Study Guide: A Nanobody Against a DUF982 Domain-Containing Protein

The most distinctive residue of this site is a lysine, a positive charge on a helical surface otherwise rich in leucine and alanine. The target is a DUF982 domain-containing protein from the Rhizobium/Agrobacterium group, and the binder is a nanobody, which meets it mainly through three loops, CDR1 to CDR3. Structures and outcomes here are all computed, and no experiment stands behind them.

Target sequence: MHPNEIPKPTEIEWQPVMVTFPDGRVHKICGPLEAFEVLSCEPEDKLYLNAKLCCRLAMERKMSADKARLAFIAATLERMLKVV
Starting design: QVQLQESGGGLVQPGGSLRLSCAASGLISDFNITSWYRQAPGKERELVATTISAGNVAQYADSVKGRFTISRDNAKNTVSLQMNSLKPEDTAVYYCNLDDLRGDEVDDYWGQGTQVTVSS

Folding the sequences together gives this model.
């Protein structure tokens, strides 16, 4: 990322989050776009909808990426966070 | 309409501790994000700590990790920031911030701030 450029919505990144879903799949999620896409592949859930809203807001620069990352972590806790 | 009131600021010596509180009045949804920010003179406002109403999760700025702890009391609609091992660099006005998610919308609220001064 050039220091004088504003990142595009798809280029916004955060400290990676490792998520293990119940079927054993592991994803390394590096930003709000990836998080939004991963949650969109899951059955609808109120916490997932809230986390997806936070990810969208972060991409629109209406919420910090750090807050959206935390919302994503909170939404996936019941699915288990696991370091692989 | 939600209103936020910070309390607990003051003057403390280096190495001391303070506990800030943020009390929210009004109706708040089940999913909200509460953060502490701080702004020192001549500096930009920076995020210090964040917690979410759902789950037992928190994030901290690197500069405060291990020294500050954010906690919630949902029964009292209160979020607190325990600040230990305070340094002069922690001197700032501390602001409480609430993002209240309602369906596909978010409402953003700020307190008026509380001064923390760490000085010999």
């Amino acid at each position: 990322m050039h220091p004088n450029e504003i990142p595009k919505p798809t280029e916004i990144e955060w400290q990676p989050v490792m998520v293990t879903f119940p079927d054993g799949r592991v994803h390394k999620i590096c930003g709000p776009l990836e998080a939004f896409e991963v949650l969109s592949c899951e059955p609808e859930d109120k916490l997932y909808l809230n986390a997806k809203l936070c990810c969208r807001l972060a991409m629109e620069r209406k919420m910090s990426a750090d807050k959206a990352r935390l919302a994503f972590i909170a939404a996936t806790l019941e699915r288990m966070l696991k370091v692989v | 309409q939600v209103q936020l009131q910070e309390s607990g600021g003051g003057l403390v010596q280096p190495g001391g501790s303070l506990r800030l509180s943020c009390a929210a009045s009004g109706l708040i949804s089940d999913f909200n994000i509460t953060s502490w920010y701080r702004q020192a003179p001549g500096k930009e406002r920076e995020l210090v700590a964040t917690t979410i109403s759902a789950g037992n999760v928190a994030q901290y700025a690197d500069s405060v990790k291990g020294r500050f702890t954010i906690s919630r009391d949902n029964a009292k609609n209160t979020v607190s920031l325990q600040m230990n091992s305070l340094k002069p660099e922690d001197t700032a006005v501390y602001y409480c911030n609430l993002d209240d998610l309602r369906g596909d919308e978010v409402d953003d609220y700020w307190g008026q701030g509380t001064q923390v001064t760490v000085s010999s």

Both chains are numbered sequentially from their first residue. The lysine is target Lys67. In the starting model, binder Asp99 (CDR3) forms a salt bridge with it, while binder Tyr37 and Asn97 hydrogen-bond to it. Around it, binder Phe31 (CDR1) packs on target Asn50 and Cys54, binder Ile52 and Val57 (CDR2) cover target Leu70 and its neighbors, and binder Leu101 and Val106 (CDR3) rest on target Leu53 and Leu57. This design is the first current lead; each trial changes the current lead of that moment.

Trial 1. Q: Two CDR3 residues sit on target leucines, Leu101 on Leu53 and Val106 on Leu57. What do the changes L101F + V106I do?
A: The pair is a poorer predicted binder, so the starting design stays the lead. Phe101 still packs on target Leu53 and adds Cys54, and Ile106 keeps Leu57. The listed contacts do not explain the drop; perhaps the added bulk fits poorly.

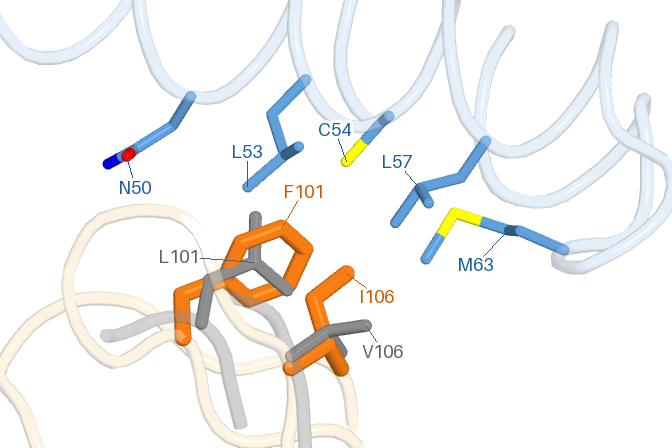
L101F + V106I, with the old side chains in gray, the new ones in orange and target Asn50, Leu53, Cys54, Leu57 and Met63 in blue. Throughout, dashed lines are the polar contacts of just the one model drawn; a bond that most other predictions lack is treated as absent in the text.

Trial 2. Q: Binder Gln59 (CDR2) hydrogen-bonds through its side chain to target Arg69 and to the backbone of Asp66, and packs on Leu70. What follows from A54V + Q59P + L101V?
A: Predicted affinity is lower, and the lead is unchanged. Pro59 keeps only Leu70, probably because its side chain has no polar group to replace the lost hydrogen bonds. Val54 now packs on target Leu47, and Val101 stays on Leu53. The whole pose also shifts, costing Tyr37 its hydrogen bond to Lys67, so no single change can be blamed.

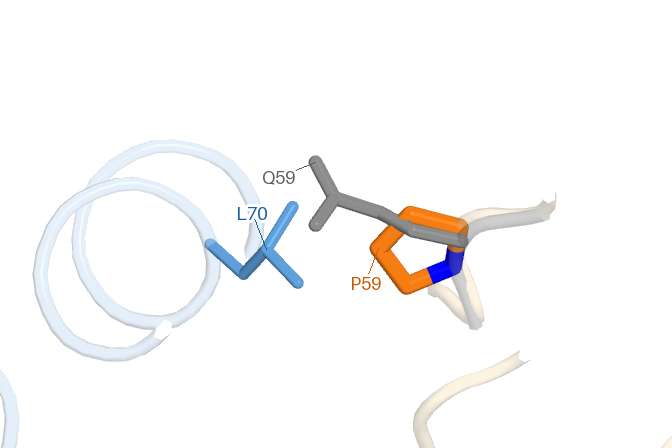
Q59P, with the old binder laid onto the new pose, beside target Leu70.

Trial 3. Q: Binder Ile52 packs on target Leu70 and Ala71, and Asp99 pairs with Lys67. How does I52V + D99E fare?
A: The modelled interface improves, and both changes are carried forward. Val52 keeps Leu70 but gives up Ala71, while Glu99 keeps the salt bridge with Lys67. Binder Ser35 gains a hydrogen bond to that lysine as Tyr37 stops packing on it. Each change preserves the character of the residue, greasy or acidic, which may be why both are tolerated; which one helps is not separated.

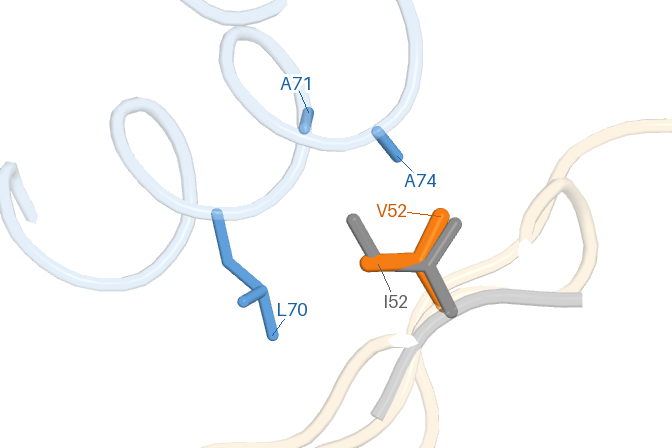
I52V beside target Leu70, Ala71 and Ala74.

Trial 4. Q: In the current lead, binder Phe31 packs on target Asn50, Cys54 and Ala71. Can a flexible, unbranched side chain replace the ring, as in F31M?
A: It is predicted to bind worse, and Phe31 stays. Met31 keeps Asn50 but loses Cys54 and Ala71. A new salt bridge between binder Asp104 and target Arg56 does not make up for this. The likely reason is that methionine, without the broad ring, covers less of the surface here.

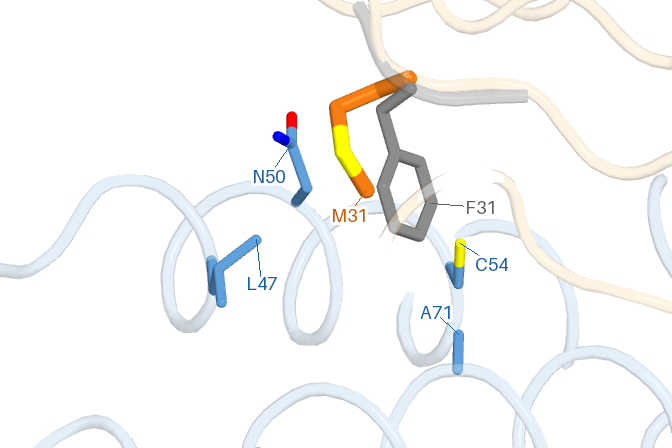
F31M beside target Leu47, Asn50, Cys54 and Ala71.

Trial 5. Q: Binder Asn97 (CDR3) hydrogen-bonds to target Lys67. Does a negative charge serve better, as in N97D?
A: Predicted binding is about the same, so the lead does not change. Asp97 turns the hydrogen bond into a salt bridge with Lys67. Because Glu99 already pairs with that lysine, a second acid may simply add little.

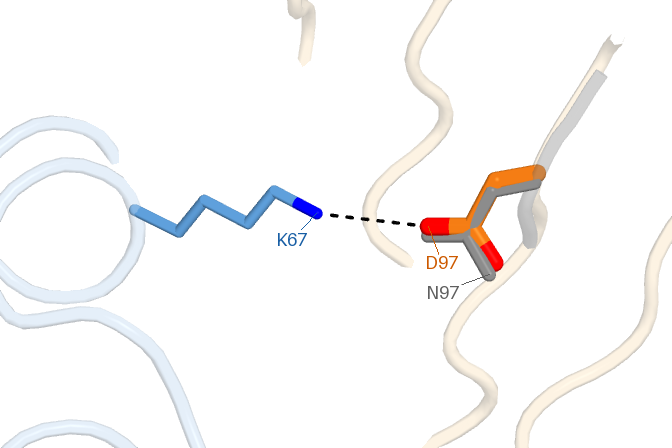
N97D beside target Lys67.

Trial 6. Q: Binder Gln59 now packs on target Leu70, and Glu105 (CDR3) sits at the edge of Leu53. What comes of Q59V + E105Y?
A: This is a poorer predicted binder, and neither change is kept. Val59 has only marginal contact with Leu70, plausibly because it is shorter than glutamine. Tyr105 gains nothing over Glu105 at Leu53. The two effects are not separated.

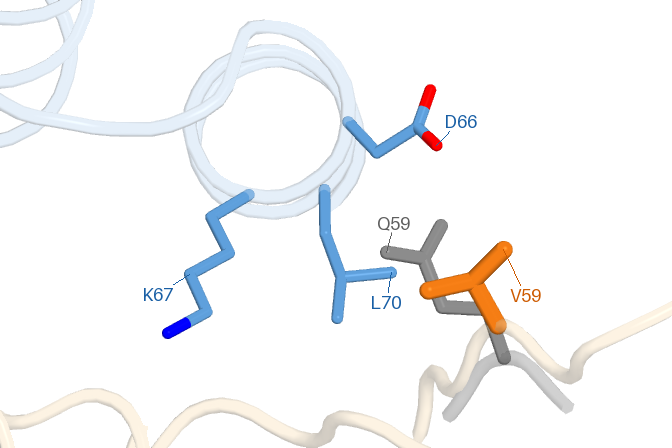
Q59V beside target Asp66, Lys67 and Leu70.

Trial 7. Q: Phe31 is tested again, this time with a branched greasy side chain: F31L. Is leucine enough?
A: The model predicts a loss, and Phe31 remains in the lead. Leu31 holds on to target Asn50 but drops Cys54 and Ala71, the same losses seen with methionine. A smaller side chain without a ring again seems to cover too little.

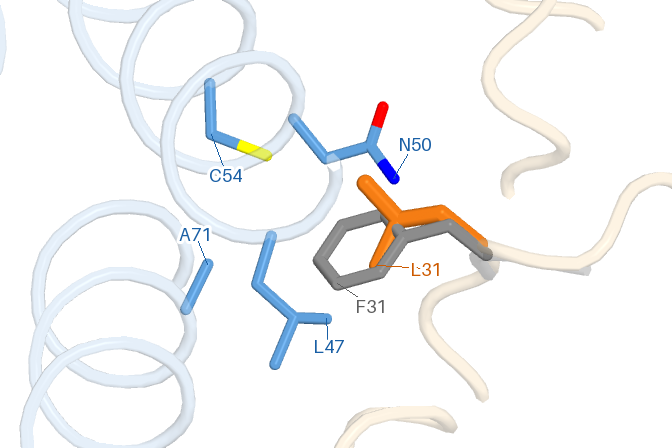
F31L beside target Leu47, Asn50, Cys54 and Ala71.

Trial 8. Q: Binder Ser35 hydrogen-bonds to target Lys67, while Ala58 and Gly103 lie at the margins of Leu70 and Leu53. What does S35D + A58F + G103I bring?
A: Predicted affinity is lower, and the lead stands. Asp35 does form a salt bridge with Lys67, and binder Gly55 gains a backbone hydrogen bond to target Glu78. Against that, Phe58 finds no steady partner, Ile103 stays marginal, Phe31 loses Cys54, and the backbone of Asp104 loses its hydrogen bond to Arg56. These mixed contacts do not settle which change does the harm.

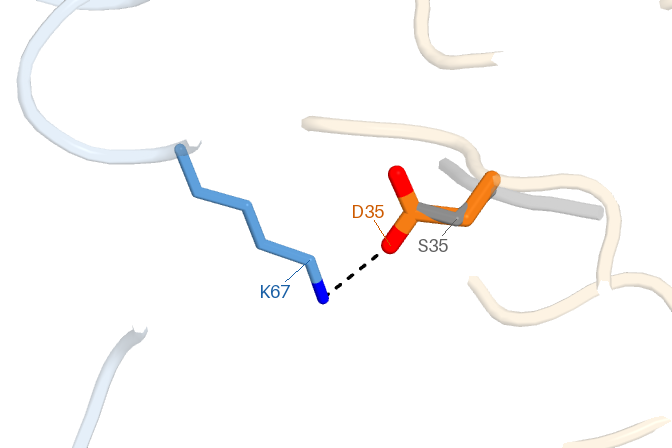
S35D beside target Lys67.

Trial 9. Q: Binder Asn97 bonds to target Lys67, and the backbone of binder Asp104 bonds to Arg56. What happens with N97T + D104N?
A: There is no real difference in predicted binding, and the lead is kept. Thr97 has no steady target contact, and Ser35 loses its hydrogen bond to Lys67, but binder Leu47 now packs on that lysine. Asn104 still hydrogen-bonds to Arg56. With Glu99 still paired to Lys67, the weaker polar contacts there may be dispensable.

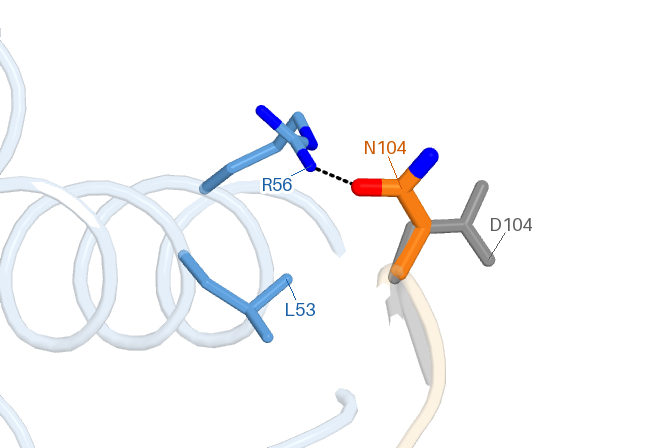
D104N beside target Leu53 and Arg56.

Trial 10. Q: What if CDR1 loses its ring while CDR3 gains one, as in F31I + L101F?
A: The modelled interface deteriorates badly, and the lead is untouched. Ile31 turns to target Lys46, Leu47 and Asn50, giving up Cys54 and Ala71. Phe101 packs on Asn50, Leu53 and Cys54, so it gains contact without rescuing the design. Losing the ring at position 31 probably contributes, but the pair does not isolate it.

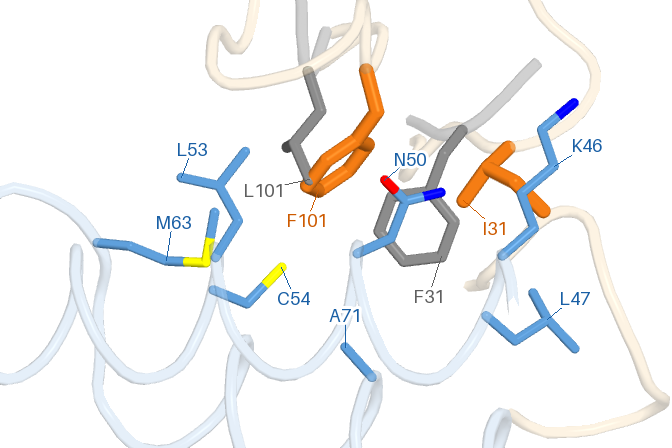
F31I + L101F beside target Lys46, Leu47, Asn50, Leu53, Cys54, Met63 and Ala71.

Trial 11. Q: Binder Ala54 (CDR2) lies close to target Leu47 and Ala74 without filling the space. What does A54V do by itself?
A: It is a better predicted binder and becomes the current lead. Val54 packs on target Leu47, Ala74 and Glu78, Val52 adds Ala74, and the backbone of Gly55 hydrogen-bonds to Glu78. Phe31 loses Cys54 and Ile33 loses Lys67, yet the balance is favorable. The larger greasy side chain likely fills space that alanine leaves open.

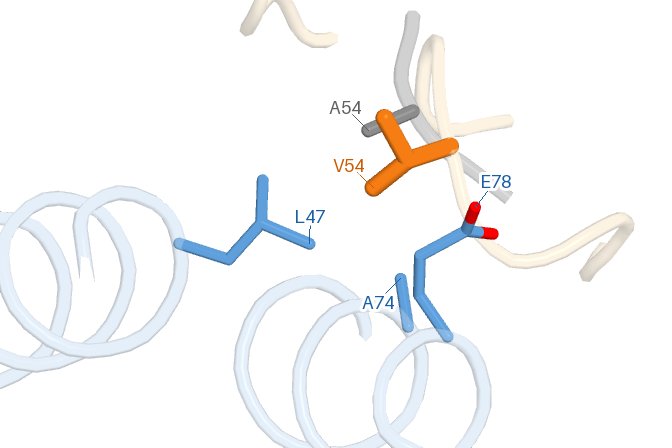
A54V beside target Leu47, Ala74 and Glu78.

Trial 12. Q: Now position 54 goes back to alanine alongside two other changes: V54A + Q59I + E105Y. Does the set hold up?
A: It is predicted to bind worse, and Val54 stays. Ala54 keeps Glu78 but loses Leu47 and Ala74, as expected of a smaller side chain. Ile59 packs on target Asp66 and Leu70, and Tyr105 remains marginal. Asn97 also loses its hydrogen bond to Lys67, and Leu101 its packing on Leu53, so the blame may be shared.

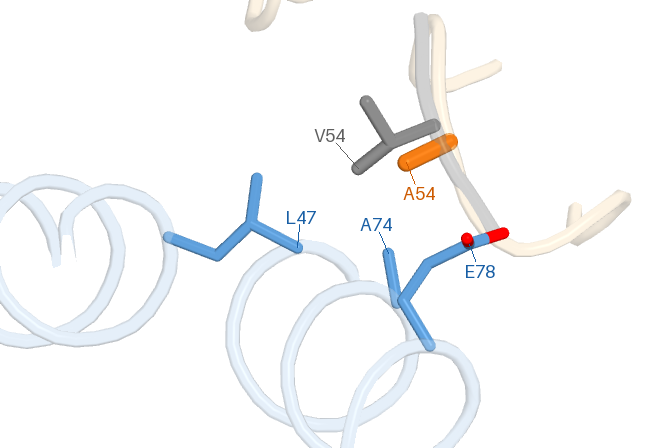
V54A beside target Leu47, Ala74 and Glu78.

Trial 13. Q: Binder Asp30 (CDR1) sits near target Lys46 without pairing with it, and Phe31 now packs on Leu47, Asn50 and Ala71. What does D30E + F31M + E105T do?
A: The result is a predicted gain, and all three changes enter the lead. Glu30 forms a salt bridge with Lys46, probably helped by its longer side chain. Met31 keeps all three of the phenylalanine's contacts, and Thr105 stays marginal. The backbone of Gly103 now hydrogen-bonds to target Asn50, while Asn97 loses Lys67. The credit belongs to the set, since no change is tested alone here.

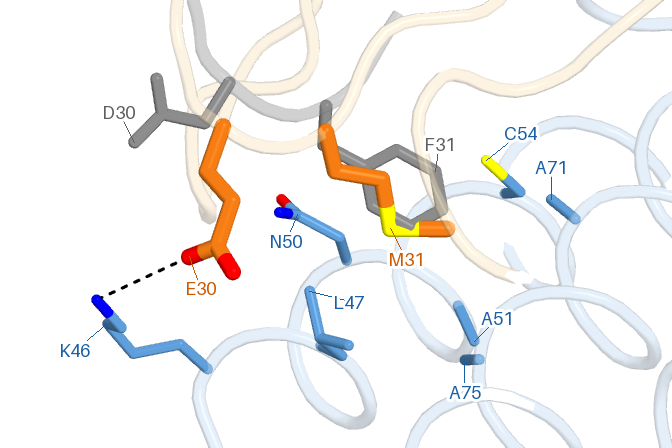
D30E + F31M beside target Lys46, Leu47, Asn50, Ala51, Cys54, Ala71 and Ala75.

Trial 14. Q: Binder Thr51 (CDR2) only grazes target Leu70. Does trimming it matter, as in T51S?
A: Predicted binding hardly moves, and the lead stays as it is. Ser51 has no steady target contact, but threonine had little to lose, which probably explains the flat result.

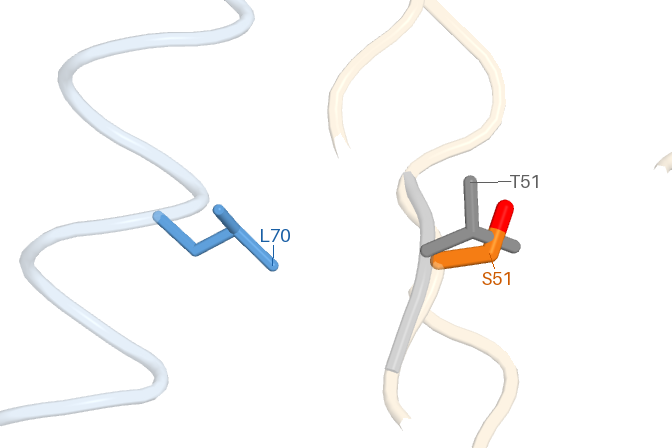
T51S beside target Leu70.

Trial 15. Q: Binder Gly55 hydrogen-bonds through its backbone to target Glu78, and Glu99 pairs with Lys67. What does G55D + N97H + E99D do?
A: Predicted affinity is much lower, and the lead is kept. Asp55 loses the bond to Glu78 and places a like charge near it, a probable source of repulsion. Val54 also loses Ala74 and Glu78. Meanwhile His97 hydrogen-bonds to Lys67 and Asp99 keeps its salt bridge, so the lysine is still well served. The three changes are not separated.

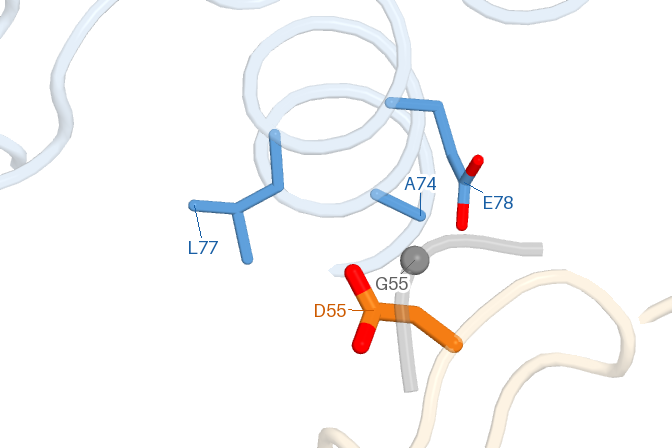
G55D beside target Ala74, Leu77 and Glu78.

Trial 16. Q: Binder Ile33 (CDR1) packs on target Met63, and the backbone of Gly103 bonds to Asn50. How does I33V + G103R turn out?
A: This is a far poorer predicted binder, and both original residues stay. Val33 packs on Lys67 instead of Met63, and Arg103 loses the bond to Asn50, keeping only a light touch on Leu53. Asn97 regains Lys67, which is not enough. The large, charged arginine may disturb a spot that suits glycine, though the valine could share the blame.

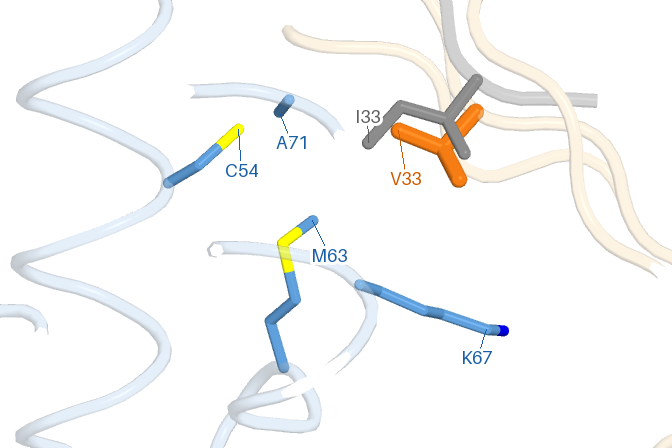
I33V beside target Cys54, Met63, Lys67 and Ala71.

Trial 17. Q: With acidic Glu78 nearby, might a positive charge work at position 55? The changes are V52T + G55R + R102K.
A: The model predicts a large loss, and the lead stands. Arg55 hydrogen-bonds to the backbone of target Ala74 and packs on Ala74 and Leu77, but the backbone bond to Glu78 is gone. Val54 loses Ala74 and Glu78, and Gly103 loses Asn50. Thr52 keeps its packing, and Lys102 has no steady contact. The bulky arginine possibly displaces its neighbor Val54, but the set does not prove it.

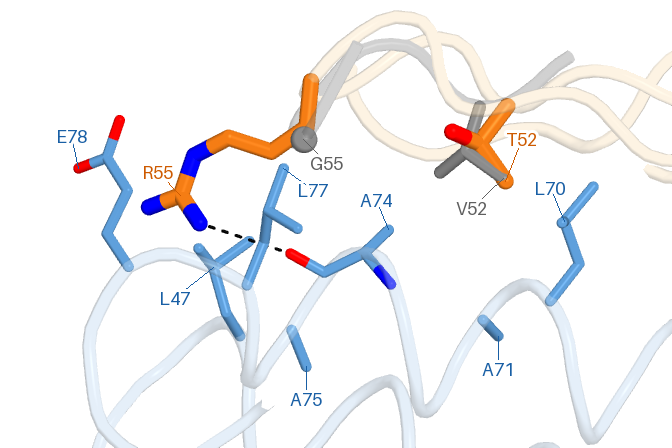
V52T + G55R beside target Leu47, Leu70, Ala71, Ala74, Ala75, Leu77 and Glu78.

The overall best is therefore the design from Trial 13, which carries D30E + F31M + I52V + A54V + D99E + E105T. It is a far better predicted binder than the starting design, and its modelled interface is a confident one.

Final design: QVQLQESGGGLVQPGGSLRLSCAASGLISEMNITSWYRQAPGKERELVATTVSVGNVAQYADSVKGRFTISRDNAKNTVSLQMNSLKPEDTAVYYCNLEDLRGDTVDDYWGQGTQVTVSS

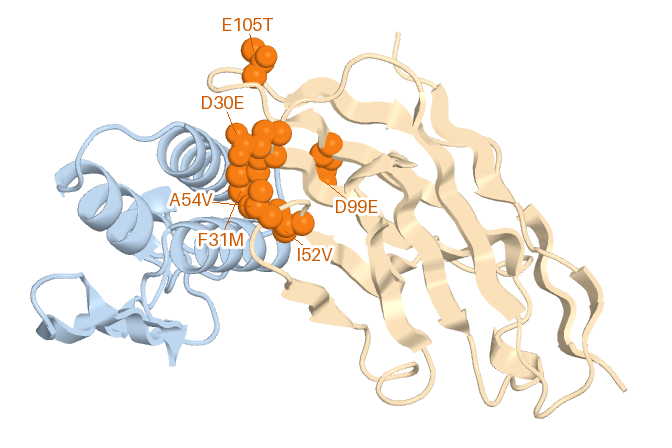
The whole final complex, with the target in pale blue, the binder in pale orange and the side chains that differ from the start as orange spheres.

Q: What does this target want from a binder?
A: The predictions favor an acid at binder position 99 to pair with target Lys67. Both aspartate and glutamate make that salt bridge, and further polar contacts to the lysine from position 97 seem to add little. They favor compact greasy side chains in CDR2: valine at 54, the one gain shown by a single change, and valine at 52, with its credit shared. Position 55 is best left as glycine, since both replacements lose the backbone bond to Glu78 and appear in much poorer sets. In CDR1, glutamate at 30 can reach Lys46. Position 31 needs a large greasy side chain: phenylalanine beats methionine and leucine in the earlier lead, yet methionine works beside Glu30 in the final set. Leucine at 101, glutamine at 59, isoleucine at 33 and glycine at 103 are also safer kept, because every replacement tried falls in a poorer set, though never alone. Above all, avoid adding bulk or charge next to Glu78, and do not assume that more contacts mean better predicted binding.